# Designing a nanobody against heat shock protein 15

Our target was heat shock protein 15 from Cellvibrionales.

Target sequence: MDKVRIDKWLWAARFYKTRALAKVAVESGKIKLEGKKIKPSRQIEINDTLLIRMNFDDFIIEIKALAERRVSAARAKLLYEETPESLRQRGVERAKRQLAQSIARPTRRPNKKQRRLIHKFLES

Starting nanobody, numbered sequentially along its chain: QVQLQESGGGLVQPGGSLRLSCAASGSTSGITSMGWYRQAPGKQRELVAAISRSGITNYADSVKGRFTISRDNAKNTVYLQMNSLKPEDTAVYYCTADNTRSGVEYWGQGTQVTVSS

Folding the sequences together gives this model.
């Protein structure tokens, strides 16, 4: 049966710079296999689904190839495929963050929103 | 051990097309992906395109929309269809295969592609 440890695979696929960092990420719950928290030694196989929490984004990928040696950046992209739902969800979350940043920036000086409101009131 | 046999290179006019083939033989069950790199005189070797056993592809920006990589898993053969060729595509094209379990990379001898009037 063809399997690889998840911490090794994450490092090989270049999600983390070192295997130690990959191990820490798994232990801290940033990585889930089929929706469940796991140990760094957990074996994975082709077609397993991983959730990988990175900064602001959750990536949901399917494993498409196994690796035990660190792969070049160009070839690492071939080891997995992000799901269409993952792409959609990240797009939605990015739009929400951008909107929240725009709304959460109050000012007494005219900005784009206030210029629009002022312009509306001044127009007869 | 894996051997890579390239074919399909040659001389073509700008705007023309070529199709490269690369057949892998030997201990091919461990090959994770295959692809093409190229090297023009005085330049560094660069990725052209790569394809995984499951069909996931990666292309250099300079060839997107013009080149298409494909794979016949039963024949362990990878193809590169090169359309709308430009003089800057002139290079030696190397077939590659890798085994990401062992970390071993295999390289063909290269085939010359020349785009000139």
């Amino acid at each position: 049966m063809d399997k690889v440890r998840i911490d090794k695979w994450l490092w090989a696929a270049r999600f983390y710079k070192t295997r130690a960092l990959a191990k820490v990420a798994v232990e801290s719950g940033k990585i889930k296999l089929e929706g469940k928290k796991i140990k760094p030694s957990r074996q994975i196989e082709i077609n397993d689904t991983l959730l990988i929490r990175m900064n602001f984004d959750d990536f949901i990928i399917e494993i498409k190839a196994l690796a035990e040696r660190r792969v070049s950046a160009a070839r690492a992209k071939l080891l997995y495929e992000e799901t269409p739902e993952s792409l959609r969800q990240r797009g939605v979350e990015r739009a929400k963050r951008q909107l929240a940043q725009s709304i959460a920036r109050p000012t007494r000086r005219p900005n784009k929103k206030q210029r629009r409101l002022i312009h509306k009131f001044l127009e007869s | 051990q894996v051997q890579l046999q390239e074919s399909g290179g040659g001389l073509v006019q700008p705007g023309g097309s070529l199709r490269l083939s690369c057949a892998a033989s030997g201990s091919t069950s461990g090959i994770t992906s295959m692809g093409w790199y190229r090297q023009a005189p005085g330049k560094q070797r660069e990725l052209v395109a790569a394809i995984s056993r499951s069909g996931i592809t990666n292309y250099a920006d300079s060839v997107k929309g013009r080149f298409t990589i494909s794979r016949d898993n039963a024949k362990n053969t990878v193809y590169l269809q090169m359309n709308s060729l430009k003089p800057e595509d002139t290079a030696v094209y190397y077939c590659t295969a890798d085994n990401t379990r062992s970390g071993v990379e295999y390289w063909g001898q290269g085939t010359q592609v020349t785009v000139s009037s």

None of these binders was made or tested, so every structure and outcome here is a computed prediction.

## 1. R101S

We began in the nanobody's CDR3 with R101S, and computed binding went down sharply. The arginine had formed salt bridges with target D2 and E68 while lying against V4, L66 and E68. With serine, the nanobody had no reliable predicted position on the target. Presumably such a short side chain could replace neither the charge nor the packing.

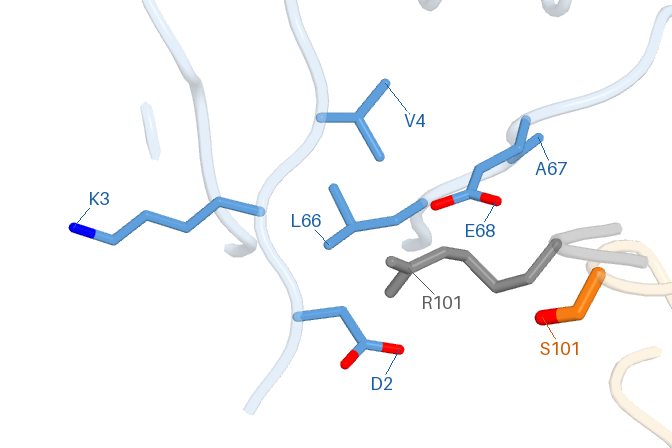
R101S near target D2, V4, L66 and E68, with the old side chain gray, the new one orange and the target's residues blue. These views use one predicted model apiece and draw its polar contacts as dashes; the description keeps to bonds found in a majority of the models.

## 2. G103E

Back on the starting sequence, G103E in CDR3 was predicted to be very harmful. The glycine had only grazed target R69. You might expect glutamate to pair with that arginine, but no convincing complex emerged. Perhaps the loop needed glycine's small size or flexibility; the contacts didn't tell us.

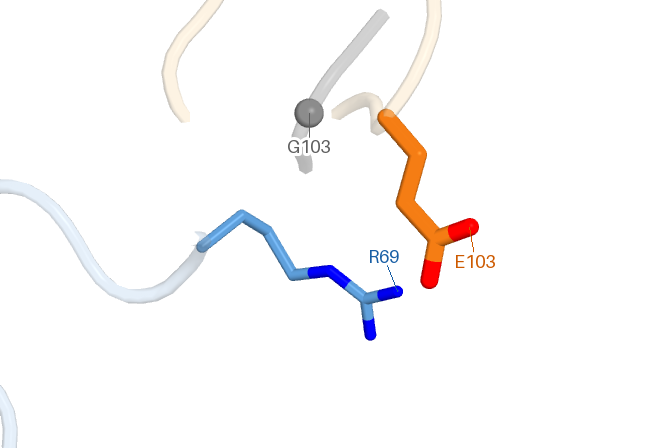
G103E beside target R69, with the variant overlaid on the earlier pose.

## 3. R101Y

Next came R101Y, which was predicted to impair binding severely. Tyrosine offered plenty of surface for packing, yet the nanobody could not be placed with confidence. Giving up the salt bridges to target D2 and E68, with nothing to compensate, may have been the problem.

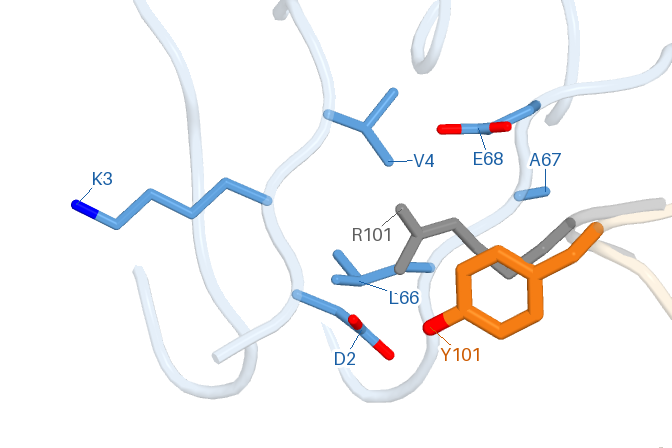
R101Y among target D2, V4, L66 and E68.

## 4. I56S, T57A, R101K and G103F

This design combined I56S and T57A in CDR2 with R101K and G103F in CDR3, and was predicted to destabilize the complex greatly. Lysine kept the positive charge at 101, but serine removed the hydrophobic bulk that had rested on target K64 and L78. With no dependable structure and several mutations at once, we couldn't assign blame. The starting sequence remained the working design.

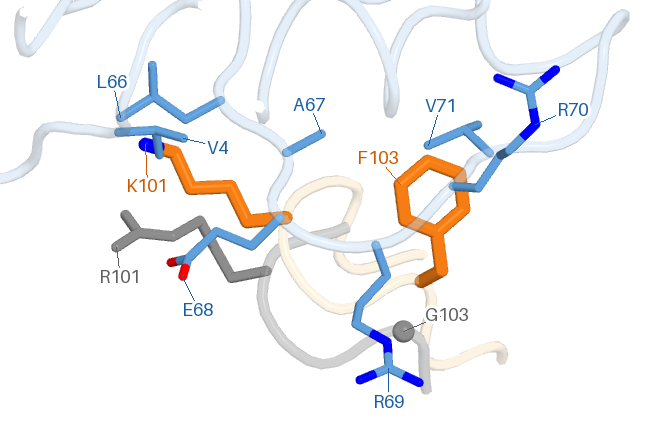
R101K and G103F overlaid on the earlier pose, near target L66, E68 and R69.

## 5. S33D

What about S33D, in CDR1? Computed binding fell steeply. The serine had brushed target L78, and the variant had no trustworthy placement. A charge beside a leucine could be costly to strip of water, though that was only an inference.

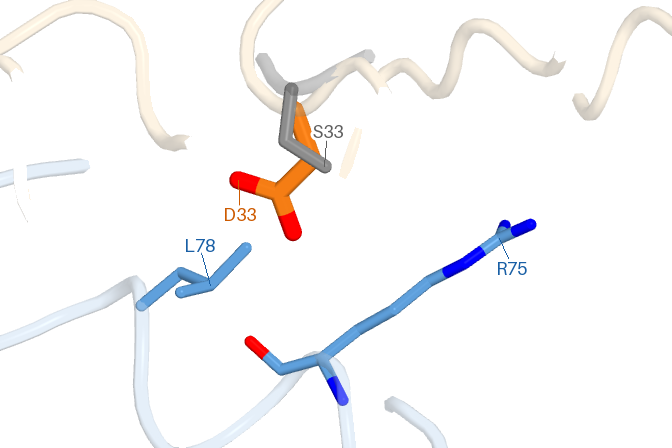
S33D near target R75 and L78, superimposed on the earlier pose.

## 6. T57I

T57I in CDR2 was predicted to be harmless, leaving computed binding about the same. Threonine and isoleucine both just skimmed target L78, so the greasier side chain apparently found little to grip. The working design stayed as it was.

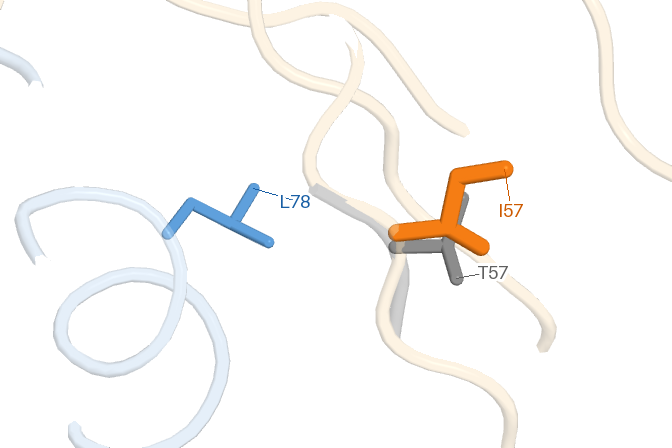
T57I beside target L78.

## 7. G30R, I56L, T57I and R101F

Together, G30R, I56L, T57I and R101F were predicted to improve binding, and this became the working design. In CDR1, where glycine had made no lasting contact, R30 formed a salt bridge with target D2. Binder F101 gave up arginine's salt bridges, lay against target D2, K3, L66, A67 and E68, and made a backbone hydrogen bond with E68.

Over in CDR2, L56 kept the contacts with target K64 and L78 and reached E81, while binder S52 settled against L78 and binder I57 stayed peripheral. There was a cost: binder T100 lost its hydrogen bonds to target L66 and E68 and its packing against A67.

Why did phenylalanine fare so differently from tyrosine? Possibly R30 took over the pairing with target D2, freeing position 101 from needing a charge. No design isolated that effect, so the credit belonged to the set.

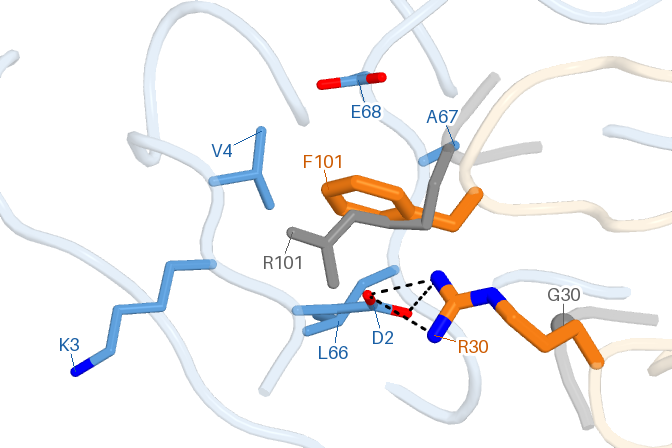
R101F and G30R with target D2, K3, L66, A67 and E68.

## 8. N58Q

N58Q lengthened a CDR2 side chain by one carbon and was predicted to impair binding badly. Asparagine had hydrogen-bonded to the backbone of A74, in a target helix. Glutamine leaned on target L78 instead, and the nanobody shifted. Binder S52 came off L78, binder F101 came off A67, and binder D98 lost its salt bridge to target R75. The amide's exact reach seemed to matter, and N58 stayed.

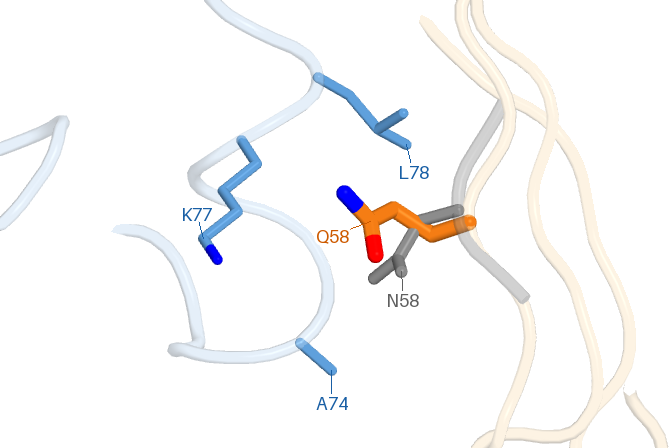
N58Q beside target A74, K77 and L78.

## 9. R30D, S52Y, L56M and T100W

With R30D, S52Y, L56M and T100W, computed binding dropped a long way, and no credible complex was found. R30D put a negative charge where arginine had paired with target D2, inviting repulsion. The large rings at binder positions 52 and 100 might also have crowded the interface. We couldn't separate these effects, and none of the mutations was kept.

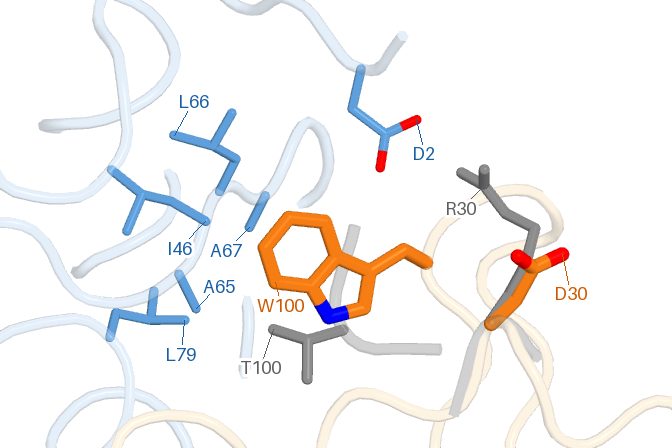
T100W and R30D overlaid on the earlier pose, with target D2, A65, L66, A67 and L79.

## 10. T100P

T100P in CDR3 was predicted to stabilize the complex and joined the working design. By now the threonine had only glancing contacts. Proline sat against target A67, and its backbone hydrogen-bonded with those of E68 and R69. Its ring may have held CDR3 in a shape suited to that target loop. The gain came even though binder D98 lost its salt bridge to target R75 and binder F101 left target D2 and K3.

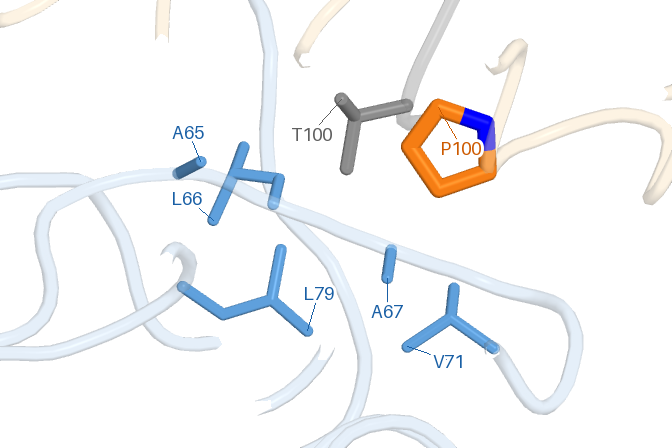
T100P among target A65, L66, A67, V71 and L79.

## 11. L56M

On its own, L56M lowered computed binding. Methionine still met target L78 and E81 but lost K64. Leucine's branched shape probably filled this patch better, and the working design retained it.

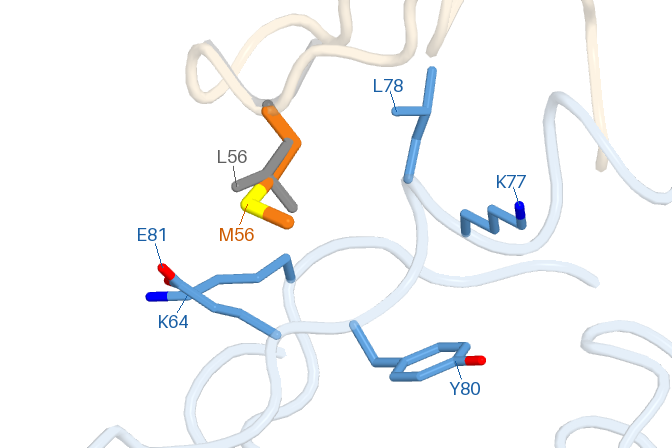
L56M with target K64, L78 and E81.

## 12. A97G

Computed binding was essentially unchanged by A97G in CDR3. Either residue made only faint contact with target R75, suggesting that the methyl group contributed little. The mutation was not carried forward.

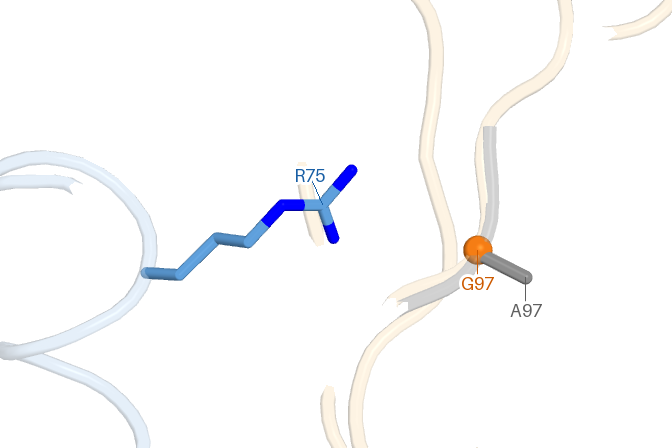
A97G near target R75.

## 13. T32N

T32N in CDR1 was predicted to be helpful and entered the working design. Threonine had hardly reached target A65 and L66, whereas asparagine hydrogen-bonded to the backbone of target L78. That bond apparently outweighed the packing lost between binder L47 and target A74, and between binder S52 and target L78.

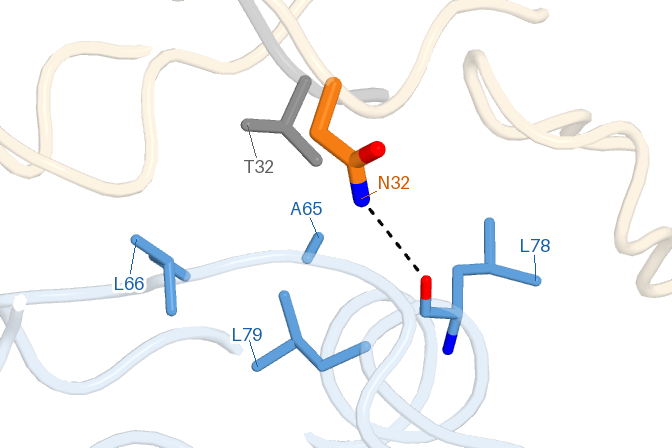
T32N with target A65, L66, L78 and L79.

## 14. D98N

D98N in CDR3 was predicted to destabilize the complex strongly, so aspartate stayed. Both side chains rested against target R75, but the nanobody moved, and its N32 lost the hydrogen bond to target L78. Even without a salt bridge in the working design, the negative charge near R75 may have helped orient the binder.

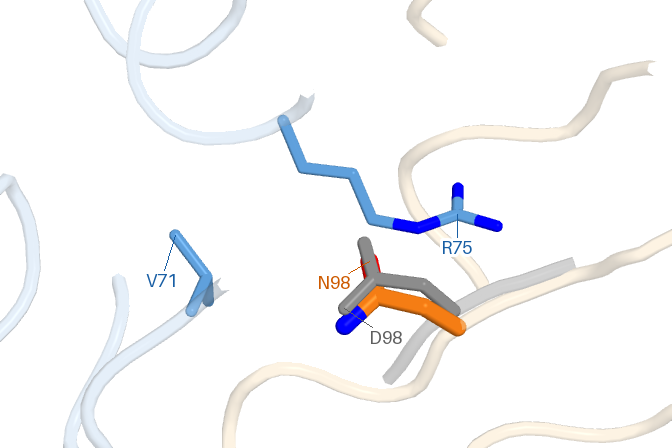
D98N beside target V71 and R75.

## 15. R30K, N32V, S33I and G103W

Combining R30K, N32V, S33I and G103W sent computed binding far down, and the set was dropped. New packing did appear: binder I33 on target L78, W103 on target R69, and F101 on target D2. But position 30 lost its salt bridge, position 32 its hydrogen bond, and binder P100 its backbone bond to target R69. Taken as a whole, the added packing seemed a poor exchange for those polar contacts.

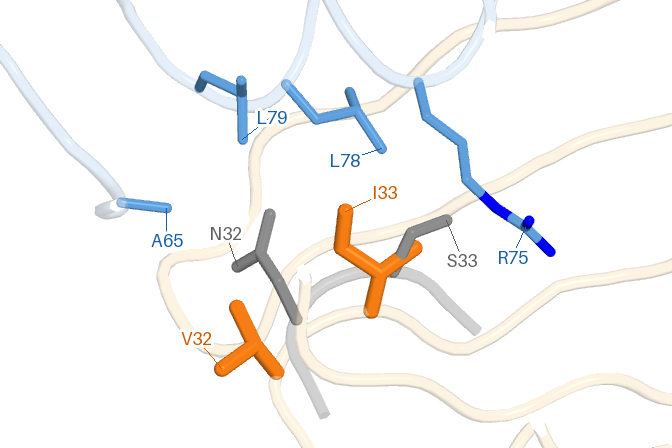
S33I and N32V near target A65, R75, L78 and L79.

## What the predictions favored

The best design was design 13, carrying G30R, T32N, I56L, T57I, T100P and R101F. Its computed binding was far above that of the start, and its interface was predicted with confidence.

Final nanobody: QVQLQESGGGLVQPGGSLRLSCAASGSTSRINSMGWYRQAPGKQRELVAAISRSGLINYADSVKGRFTISRDNAKNTVYLQMNSLKPEDTAVYYCTADNPFSGVEYWGQGTQVTVSS

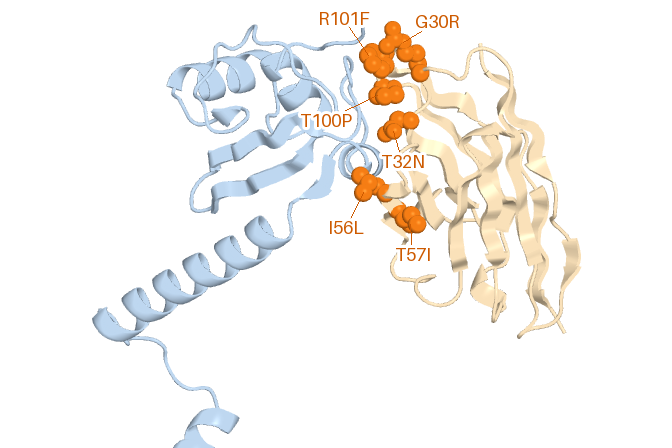
The whole final complex, with the target pale blue, the binder pale orange and side chains that differ from the start as orange spheres.

So what did this target want? Along its loop from L66 to R69, the predictions favored backbone pairing with a proline at binder position 100, next to a large side chain at 101. Phenylalanine served there in designs where binder R30 paired with target D2. Around the target helix, they favored acidic binder residues, D98 and E105, facing R75, and asparagines at 58 and 32 bonding to the backbones of target A74 and L78. At binder position 56, they preferred leucine to methionine for covering target K64, L78 and E81.

On the binder, the predictions argued against lengthening N58, neutralizing D98, placing acids at 33 or 103, or removing R101 without another partner for target D2. They also disfavored trading well-placed polar contacts for extra bulk.